# Antibody Fv against an Acidianus SHSP domain-containing protein

Target sequence: MMVEDPEIDVLFTDKKVLVLMDFRDRDLKTTDLLIRADSSYLYVYDPHSNSVVKVIQFPKRVDFSSLQVTEKNGIISVTLLKYT

Starting Fv, with each chain numbered sequentially: VH: QVQLVQSGAEVKKPGASVKVSCKASGYDFLIYDLSWVRQAPGQGIEWMGWIFPLVGRTNYAQKVQGRVTMTTDRSTSTAYMDLRSLRSDDTAVYYCARLGQDDEWSYEEGPYTAVWGQGTTVTVSS VL: DVVMTQSPLSLPVTLGQPASISCRSSQSLLLSNGDNYLNWFQQRPGQSPRRLIYKASNRDSGVPDRFSGSGSGTDFTLKISRVEAEDVGFYYCMQDLFDPYTFGGGTKVEIK

Modelled complex:
């Protein structure tokens, strides 16, 4: 049974995937989180707890070299281009 | 200094299994993929698969799919490659290697040097 | 799978002379950031492979500047400007953009 993750919104435009992650209710230092993408997955890692925070599968292949990450006030925004 | 140190040579009979270890040091073992490759005598290099230790995700080459299992032990920073149902054409030097360039994390500085283990000779003969 | 085709398979060279090895991939290795996911490895006799070049043109740490890589998309070249005795061995290209990672068939460099 799949339950929607209330901390994550995934938006799909013509050319982009946007992933919004709201960590304001978590005991995390969001400025210290590490983000990695490959063509299929986004990983969020907390080096302080040595643990995975999120694993997000992209619905379609992305160009992982286009990764852009911003952090503001406990919210992490990730943008990637779709692979063409 | 970054190192990958592998277990010693193995001699096996057809139908047996082999488990090669690869102990990592000098880097964060969890957050980078680790590949296994092999090289038959006088032959080129054949990629067998990778494991991402942080989440345990694996990807196996088609030729060994169904016969190989790659695992890690994060407490010892050690990777394992278990190849079952051995055949004479599995005779090779097996390497673990840190390959791939864009496994970089978003806030990490620059690429790192690729590293190969010293190799483990596996001989399969009757 | 992405097929990597190297030429020549055997390359006898004279000491001090240039050498050139070609690698062609069956798919483009270029991504939107301008990087090409093509690597060159050297394997000296009896040793583990060593990376020389990453992202088509960047020398790895400790690699002499007589080694250079070039090319983009599907066609790539490794050059040795002046071959030295220690350059004998096998050279492999490898792509790391698509799973599975794939290697070229190798080029044997030897002194004639």
């Amino acid at each position: 049974m799949m339950v929607e993750d209330p901390e994550i919104d995934v938006l799909f435009t013509d050319k982009k995937v946007l992933v919004l992650m709201d960590f304001r209710d978590r005991d995390l230092k969001t400025t210290d989180l590490l983000i990695r993408a490959d063509s299929s997955y986004l990983y969020v890692y907390d080096p302080h707890s040595n643990s995975v925070v999120k694993v997000i599968q992209f619905p379609k292949r992305v160009d992982f070299s286009s990764l852009q990450v911003t952090e503001k006030n406990g919210i992490i925004s990730v943008t990637l281009l779709k692979y063409t | 200094q970054v190192q990958l140190v592998q277990s010693g040579a193995e001699v096996k009979k057809p139908g047996a299994s082999v488990k090669v270890s690869c102990k990592a040091s000098g880097y964060d073992f969890l957050i980078y993929d680790l590949s296994w490759v092999r090289q038959a005598p006088g032959q080129g290099i054949e990629w067998m698969g990778w494991i991402f230790p942080l989440v345990g995700r694996t990807n196996y080459a088609q030729k060994v799919q169904g016969r190989v299992t790659m695992t890690t032990d994060r407490s010892t920073s050690t990777a394992y490659m278990d190849l079952r149902s051995l055949r004479s054409d599995d005779t090779a030097v097996y390497y673990c290697a840190r390959l791939g360039q864009d496994d970089e994390w978003s806030y990490e500085e620059g690429p790192y040097t690729a590293v190969w283990g010293q190799g483990t000779t596996v001989t399969v003969s009757s | 799978d992405v097929v990597m085709t190297q030429s020549p398979l055997s390359l006898p060279v004279t000491l001090g002379q240039p050498a050139s090895i070609s690698c062609r991939s069956s798919q483009s290795l270029l991504l939107s950031n301008g990087d090409n996911y093509l690597n060159w490895f050297q394997q000296r006799p009896g040793q583990s492979p060593r990376r020389l070049i990453y992202k088509a043109s960047n020398r790895d740490s400790g690699v002499p500047d007589r080694f250079s890589g070039s090319g983009s998309g599907t066609d790539f070249t490794l050059k040795i400007s002046r071959v030295e005795a220690e350059d004998v061995g096998f050279y492999y290209c490898m792509q790391d953009l698509f799973d599975p990672y794939t290697f070229g068939g190798g080029t044997k460099v030897e002194i004639k």

All structures and outcomes below were computed, and none was tested at the bench.

## Heavy F52 and the surrounding loops

The first candidate combined heavy F52D, heavy E108T and light Y37W, and ranked far worse than the starting design. Heavy F52 had rested against target R36 and Y43, and light Y37 against target F64, while heavy E108 only grazed target L34. No reliable pose emerged, leaving the cause open.

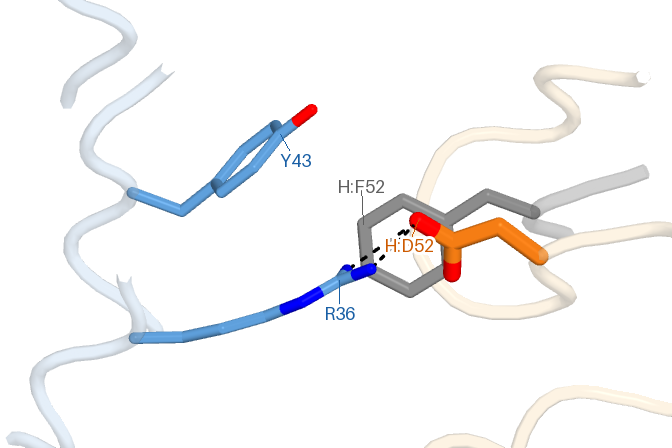
Heavy F52D beside target R36 and Y43, with the old side chain gray, the new one orange and target residues blue. The close-ups each come from a single predicted structure, whose polar contacts are dashed; only those that persist from model to model count as bonds in the text.

With heavy F52N, heavy E104Y and light F98Y, predicted affinity fell sharply. Light F98 had lain against target R61 and Y83, and heavy E104 had brushed target I35 and R36. The complex was again uncertain, and the loss of the heavy F52 ring was a shared suspect.

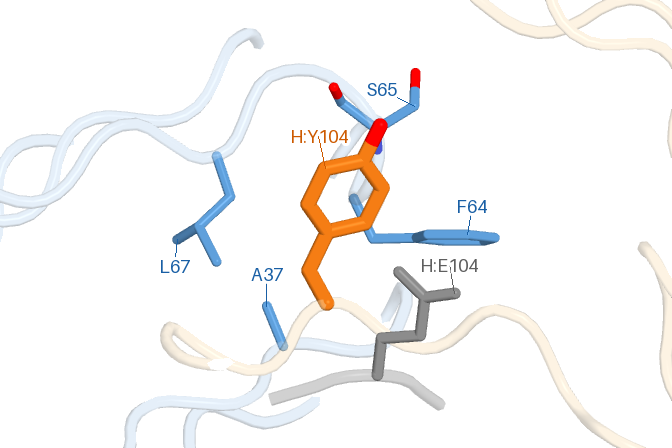
Heavy E104Y, overlaid on the earlier design's pose, near target A37, F64, S65 and L67.

Heavy D103S, heavy S106T and light Y37L left the ranking about level, so the starting design remained the incumbent. Heavy T106 kept serine's hydrogen bonds to the target I35 backbone, light L37 still met target F64, and heavy S103 made only glancing contacts. An aromatic ring at light 37 appeared dispensable.

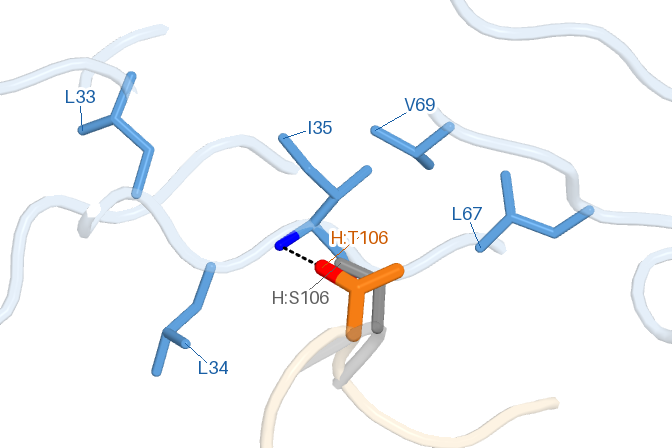
Heavy S106T with target L33, I35 and V69.

A candidate carrying heavy I31Q, heavy F52D and light L31R underperformed badly in silico. Heavy I31 had touched target Y45, and light L31 had covered target D63, F64 and S65. Every swap made a hydrophobic contact residue polar or charged, a plausible cost, though no dependable pose could confirm it.

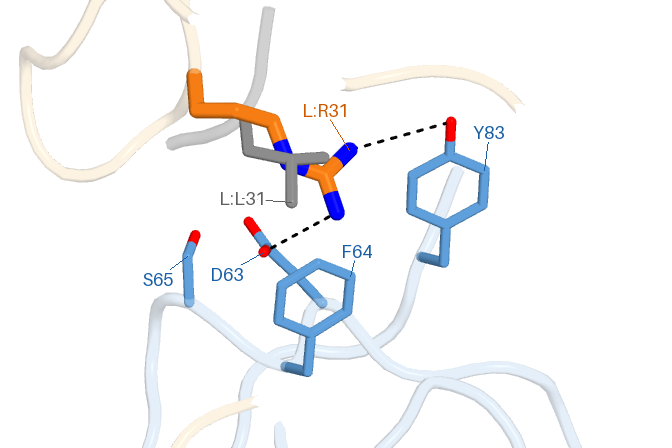
Light L31R near target D63, F64, S65 and Y83.

## CDR-H3 and the patch around target R36

Heavy D103Y, S106Y and Y107N together ranked far better and became the incumbent. Heavy Y103 lay against target R36 and D38, where aspartate had hardly reached R36. Heavy Y106 kept the main-chain bond to target I35 and extended to V69, a hydrophobic pair suited to a ring. Heavy N107 gave up tyrosine's contacts with target L33, L34 and V69 but hydrogen-bonded to the backbone of T31 and L33. The gain could not be assigned to any single swap.

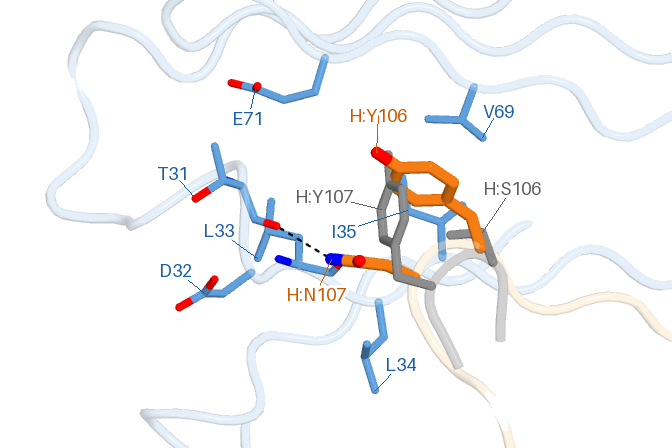
Heavy S106Y and Y107N among target T31, L33, I35 and V69.

Predicted affinity dropped steeply with heavy D33E, R57L and Q101M. Heavy E33 preserved the salt bridge to target R36, and heavy M101 lost only a faint touch on target F64. Heavy L57 still met target Y41 and Y43 but could not reproduce arginine's salt bridge to D38 or hydrogen bond to Y43, a likely contributor.

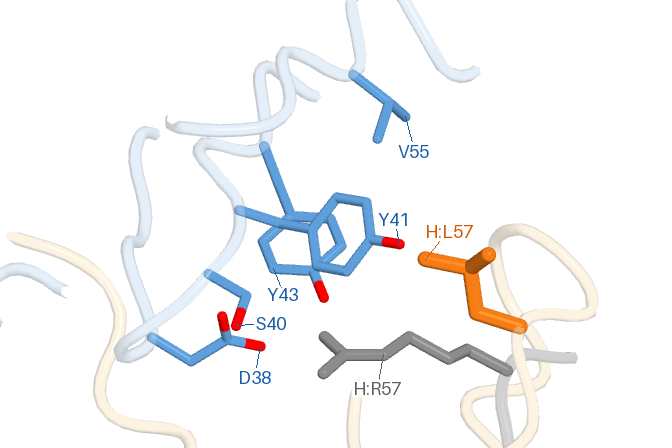
Heavy R57L near target D38, Y41 and Y43.

The conservative swaps heavy D33E, heavy F52Y and light Y37F ranked far worse. The heavy 33 salt bridge and the light 37 contact with target F64 survived. However, heavy Y52 touched target Y43 without R36, and heavy Y103 lost target D38. The patch around target R36 may have had little room for longer side chains.

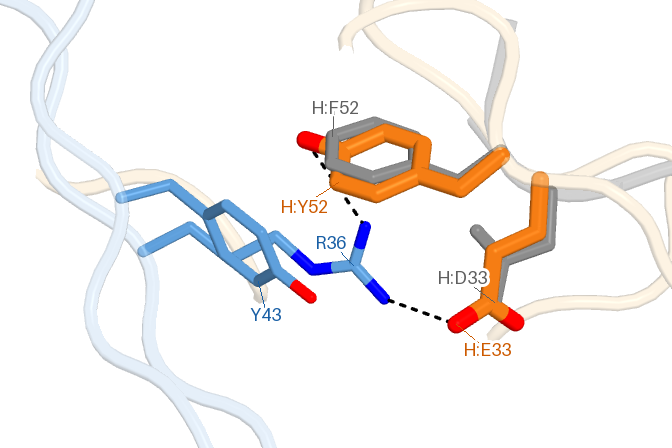
Heavy F52Y and D33E beside target R36 and Y43.

Heavy D102E, heavy Y106M and light S32F underperformed by a wide margin in silico, with no trustworthy pose. In the incumbent, heavy D102 had met target F64, heavy Y106 had covered target I35 and V69, and light S32 had hydrogen-bonded to target D63. Phenylalanine lacks serine's hydroxyl, but its share of the loss was unknown.

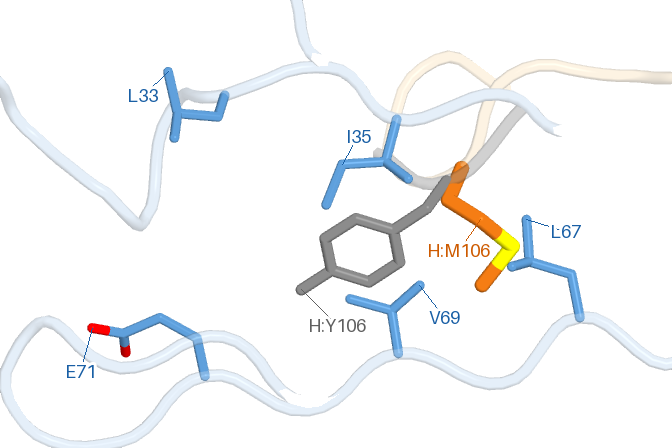
Heavy Y106M near target I35 and V69.

For heavy F52L, D102N and Y106R, predicted affinity was much lower. All three new residues kept their predecessors' partners, so their own contacts explained little. Nearby, heavy N107 lost its bond to target T31 and heavy E108 left target L34, suggesting that the loop had shifted.

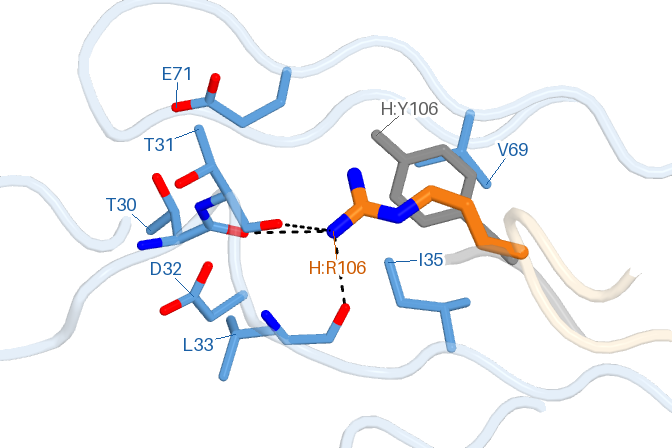
Heavy Y106R with target T31, I35 and V69.

Heavy D28N, D102H and E104I outperformed the incumbent in silico and replaced it. Heavy I104 retained glutamate's main-chain bond to target A37 and its contacts with F64 and L67, hydrophobic neighbors that probably suited isoleucine better. Heavy N28 just reached target Y45, while heavy H102 traded firmer contact with target F64 for light touches on R36, D38, S39 and F64. Each swap removed a negative charge, and their effects were not separated.

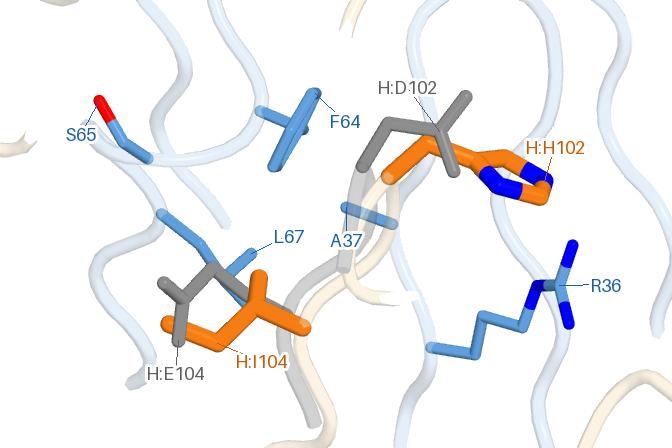
Heavy E104I and D102H near target R36, A37, F64 and L67.

## CDR-L1 and its heavy-chain neighbors

The ranking worsened greatly with heavy Y103L, light S32R and light N33R. Light R32 abandoned the hydrogen bonds to target D63 and lay against L81, although light R33 added a bond to the target S65 backbone. Heavy L103 kept target R36 but lost D38. Heavy I104 and N107 also lost their bonds to target A37 and L33, respectively, so the disruption seemed widespread.

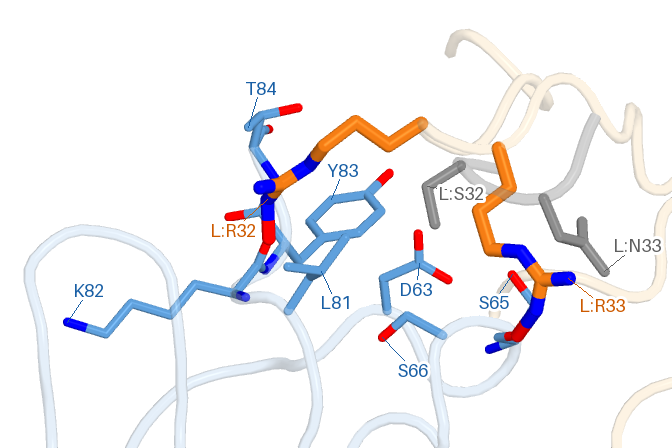
Light S32R and N33R near target D63, S65 and L81.

Predicted affinity fell with heavy F52L, heavy Y106R and light L31M. Heavy L52 and light M31 kept the same partners, while heavy R106 held its main-chain bond but no longer nestled against target I35. Heavy N107 lost its bonds to target T31 and L33, and light S32 its backbone bond to target D63. Both candidates pairing heavy L52 with R106 had thus loosened the hold of heavy N107.

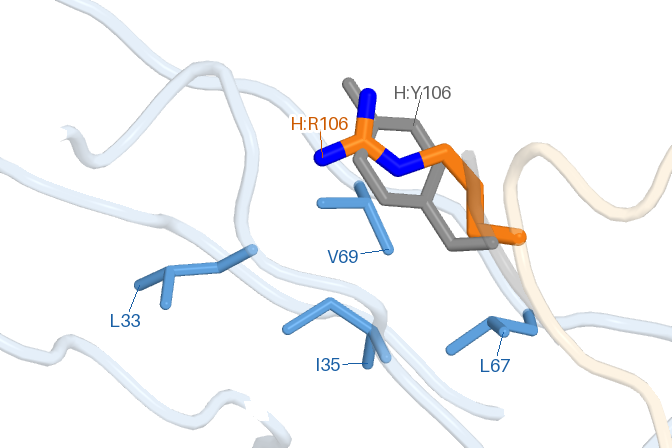
Heavy Y106R beside target L33, I35 and V69.

Heavy I31L, heavy Q101S and light N33G made no clear difference to predicted affinity and were not kept. Heavy L31 met target Y45 as isoleucine had, and heavy 101 still only skimmed target F64. Light G33 and L31 both lost close contact with target S65, apparently at little cost.

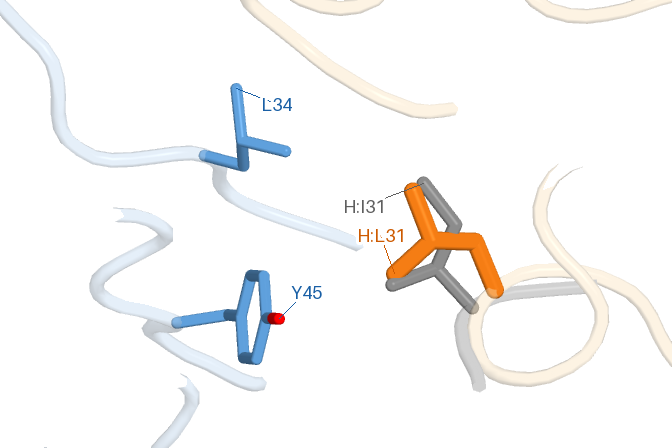
Heavy I31L near target L34 and Y45.

## CDR-H2 and the target Y45 surface

A candidate with heavy L54K, R57K and Y106I ranked far below the incumbent and gave no credible pose. Heavy L54 had sat on target Y45 and V52, probably an awkward place for a charge. Lysine at heavy 57 lacked the guanidinium group that had engaged target D38 and Y43, and heavy I106 lacked the ring that had covered target I35 and V69.

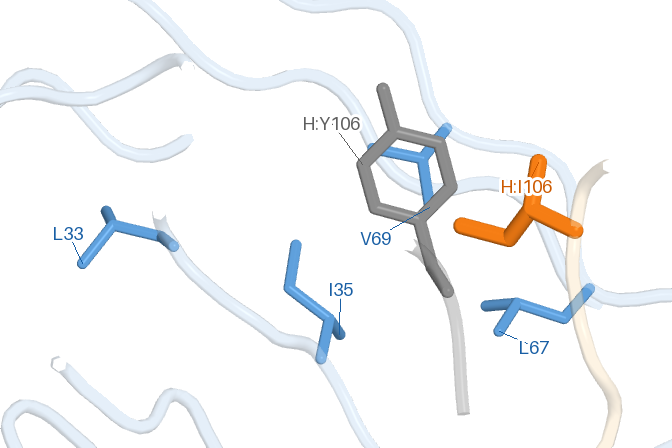
Heavy Y106I, superimposed on the earlier design's pose, near target I35 and V69.

Heavy L54N, light Y37N and light L97P underperformed severely in silico. Heavy N54 stayed against target Y45 and V52, now as a polar group. Light N37 lost target F64, and light P97 scarcely reached it. Proline, having no amide hydrogen, also lost the backbone bond to target R61. Uncovering target F64 probably contributed, since light L37 had kept that contact in a level-ranking candidate.

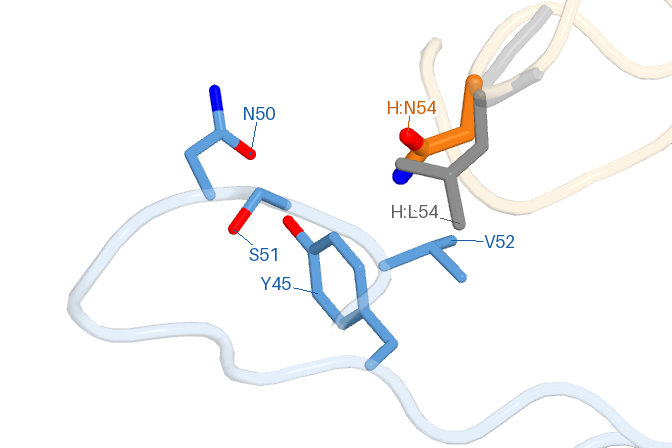
Heavy L54N beside target Y45, N50 and V52.

Predicted affinity plunged with heavy D33K, heavy L54M and light L31I. Heavy K33 paired with target D38 in place of R36, while heavy F52 lost target R36 and heavy Y103 lost D38, suggesting that the charge reversal had rearranged the patch. Heavy M54 kept its partners, but light I31 retained only target S65, losing D63, F64 and Y83.

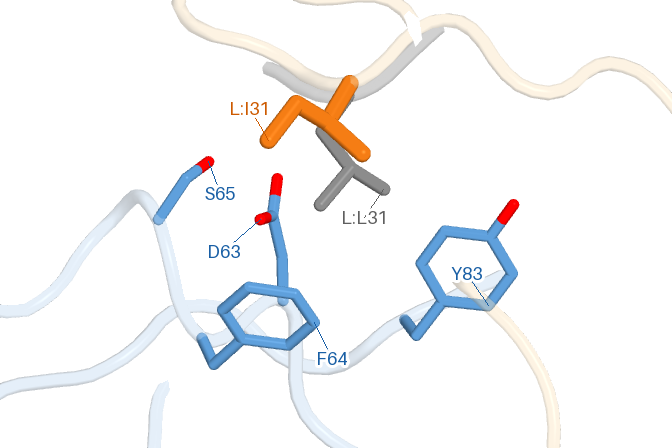
Light L31I near target D63, F64, S65 and Y83.

## CDR-H3 and the target backbone

Heavy N28L, Y103F and N107L ranked much worse. Heavy F103 still met target R36 and D38, and heavy L28 lost only a marginal touch on target Y45. Heavy L107 lacked the side-chain amide that had bonded to target T31 and L33, and made no lasting contact. Heavy Y106 moved off target I35 toward L67, Q68 and V69, suggesting that asparagine had helped position the loop.

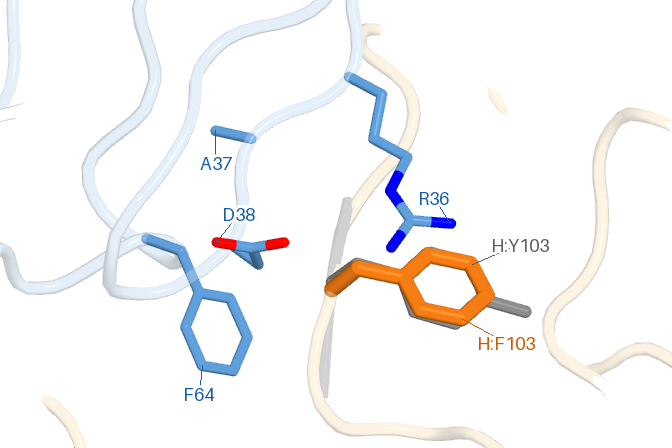
Heavy Y103F with target R36, A37 and D38.

## The whole interface

The best design carried heavy D28N, D102H, D103Y, E104I, S106Y and Y107N, with the light chain unchanged. It ranked far better than the start and had a confidently predicted interface.

Its sequence: VH: QVQLVQSGAEVKKPGASVKVSCKASGYNFLIYDLSWVRQAPGQGIEWMGWIFPLVGRTNYAQKVQGRVTMTTDRSTSTAYMDLRSLRSDDTAVYYCARLGQHYIWYNEEGPYTAVWGQGTTVTVSS VL: DVVMTQSPLSLPVTLGQPASISCRSSQSLLLSNGDNYLNWFQQRPGQSPRRLIYKASNRDSGVPDRFSGSGSGTDFTLKISRVEAEDVGFYYCMQDLFDPYTFGGGTKVEIK

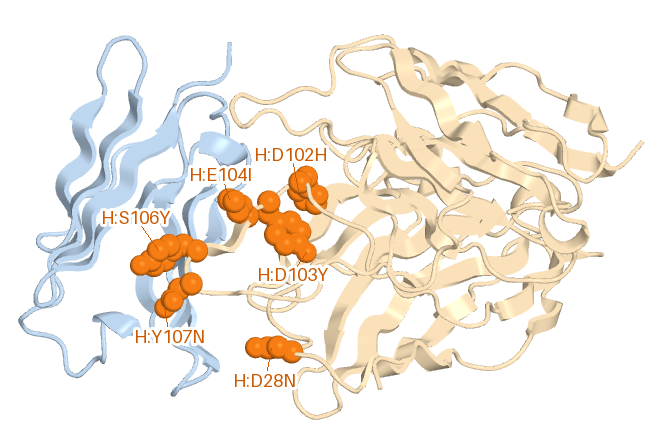
The final complex, with the target pale blue, the binder pale orange and side chains that differ from the start as orange spheres.

Because swaps came in groups, each preference remained an inference. The predictions favored a CDR-H3 bonded through its main chain to target I35 and A37. They favored tyrosine at heavy 103 over target R36 and D38, isoleucine at heavy 104 against target F64 and L67, tyrosine at heavy 106 over target I35 and V69, and asparagine at heavy 107 for the target backbone. Heavy W105, spanning target L34 to R36 and Y45, was never varied.

Elsewhere, the predictions favored heavy D33 and R57 as charge partners for target R36 and D38, and heavy F52 and L54 on the R36, Y43, Y45 and V52 surface. They also favored hydrophobic cover for target F64 from light L31, Y37 and L97, with the small, polar light S32 at target D63. Heavy 31, heavy 101 and light 33 tolerated some change. The changes to avoid, by these predictions, were replacing heavy F52, disturbing the salt bridges, putting bulk at light 32, and placing polar or charged groups at heavy 54, light 31 or light 37.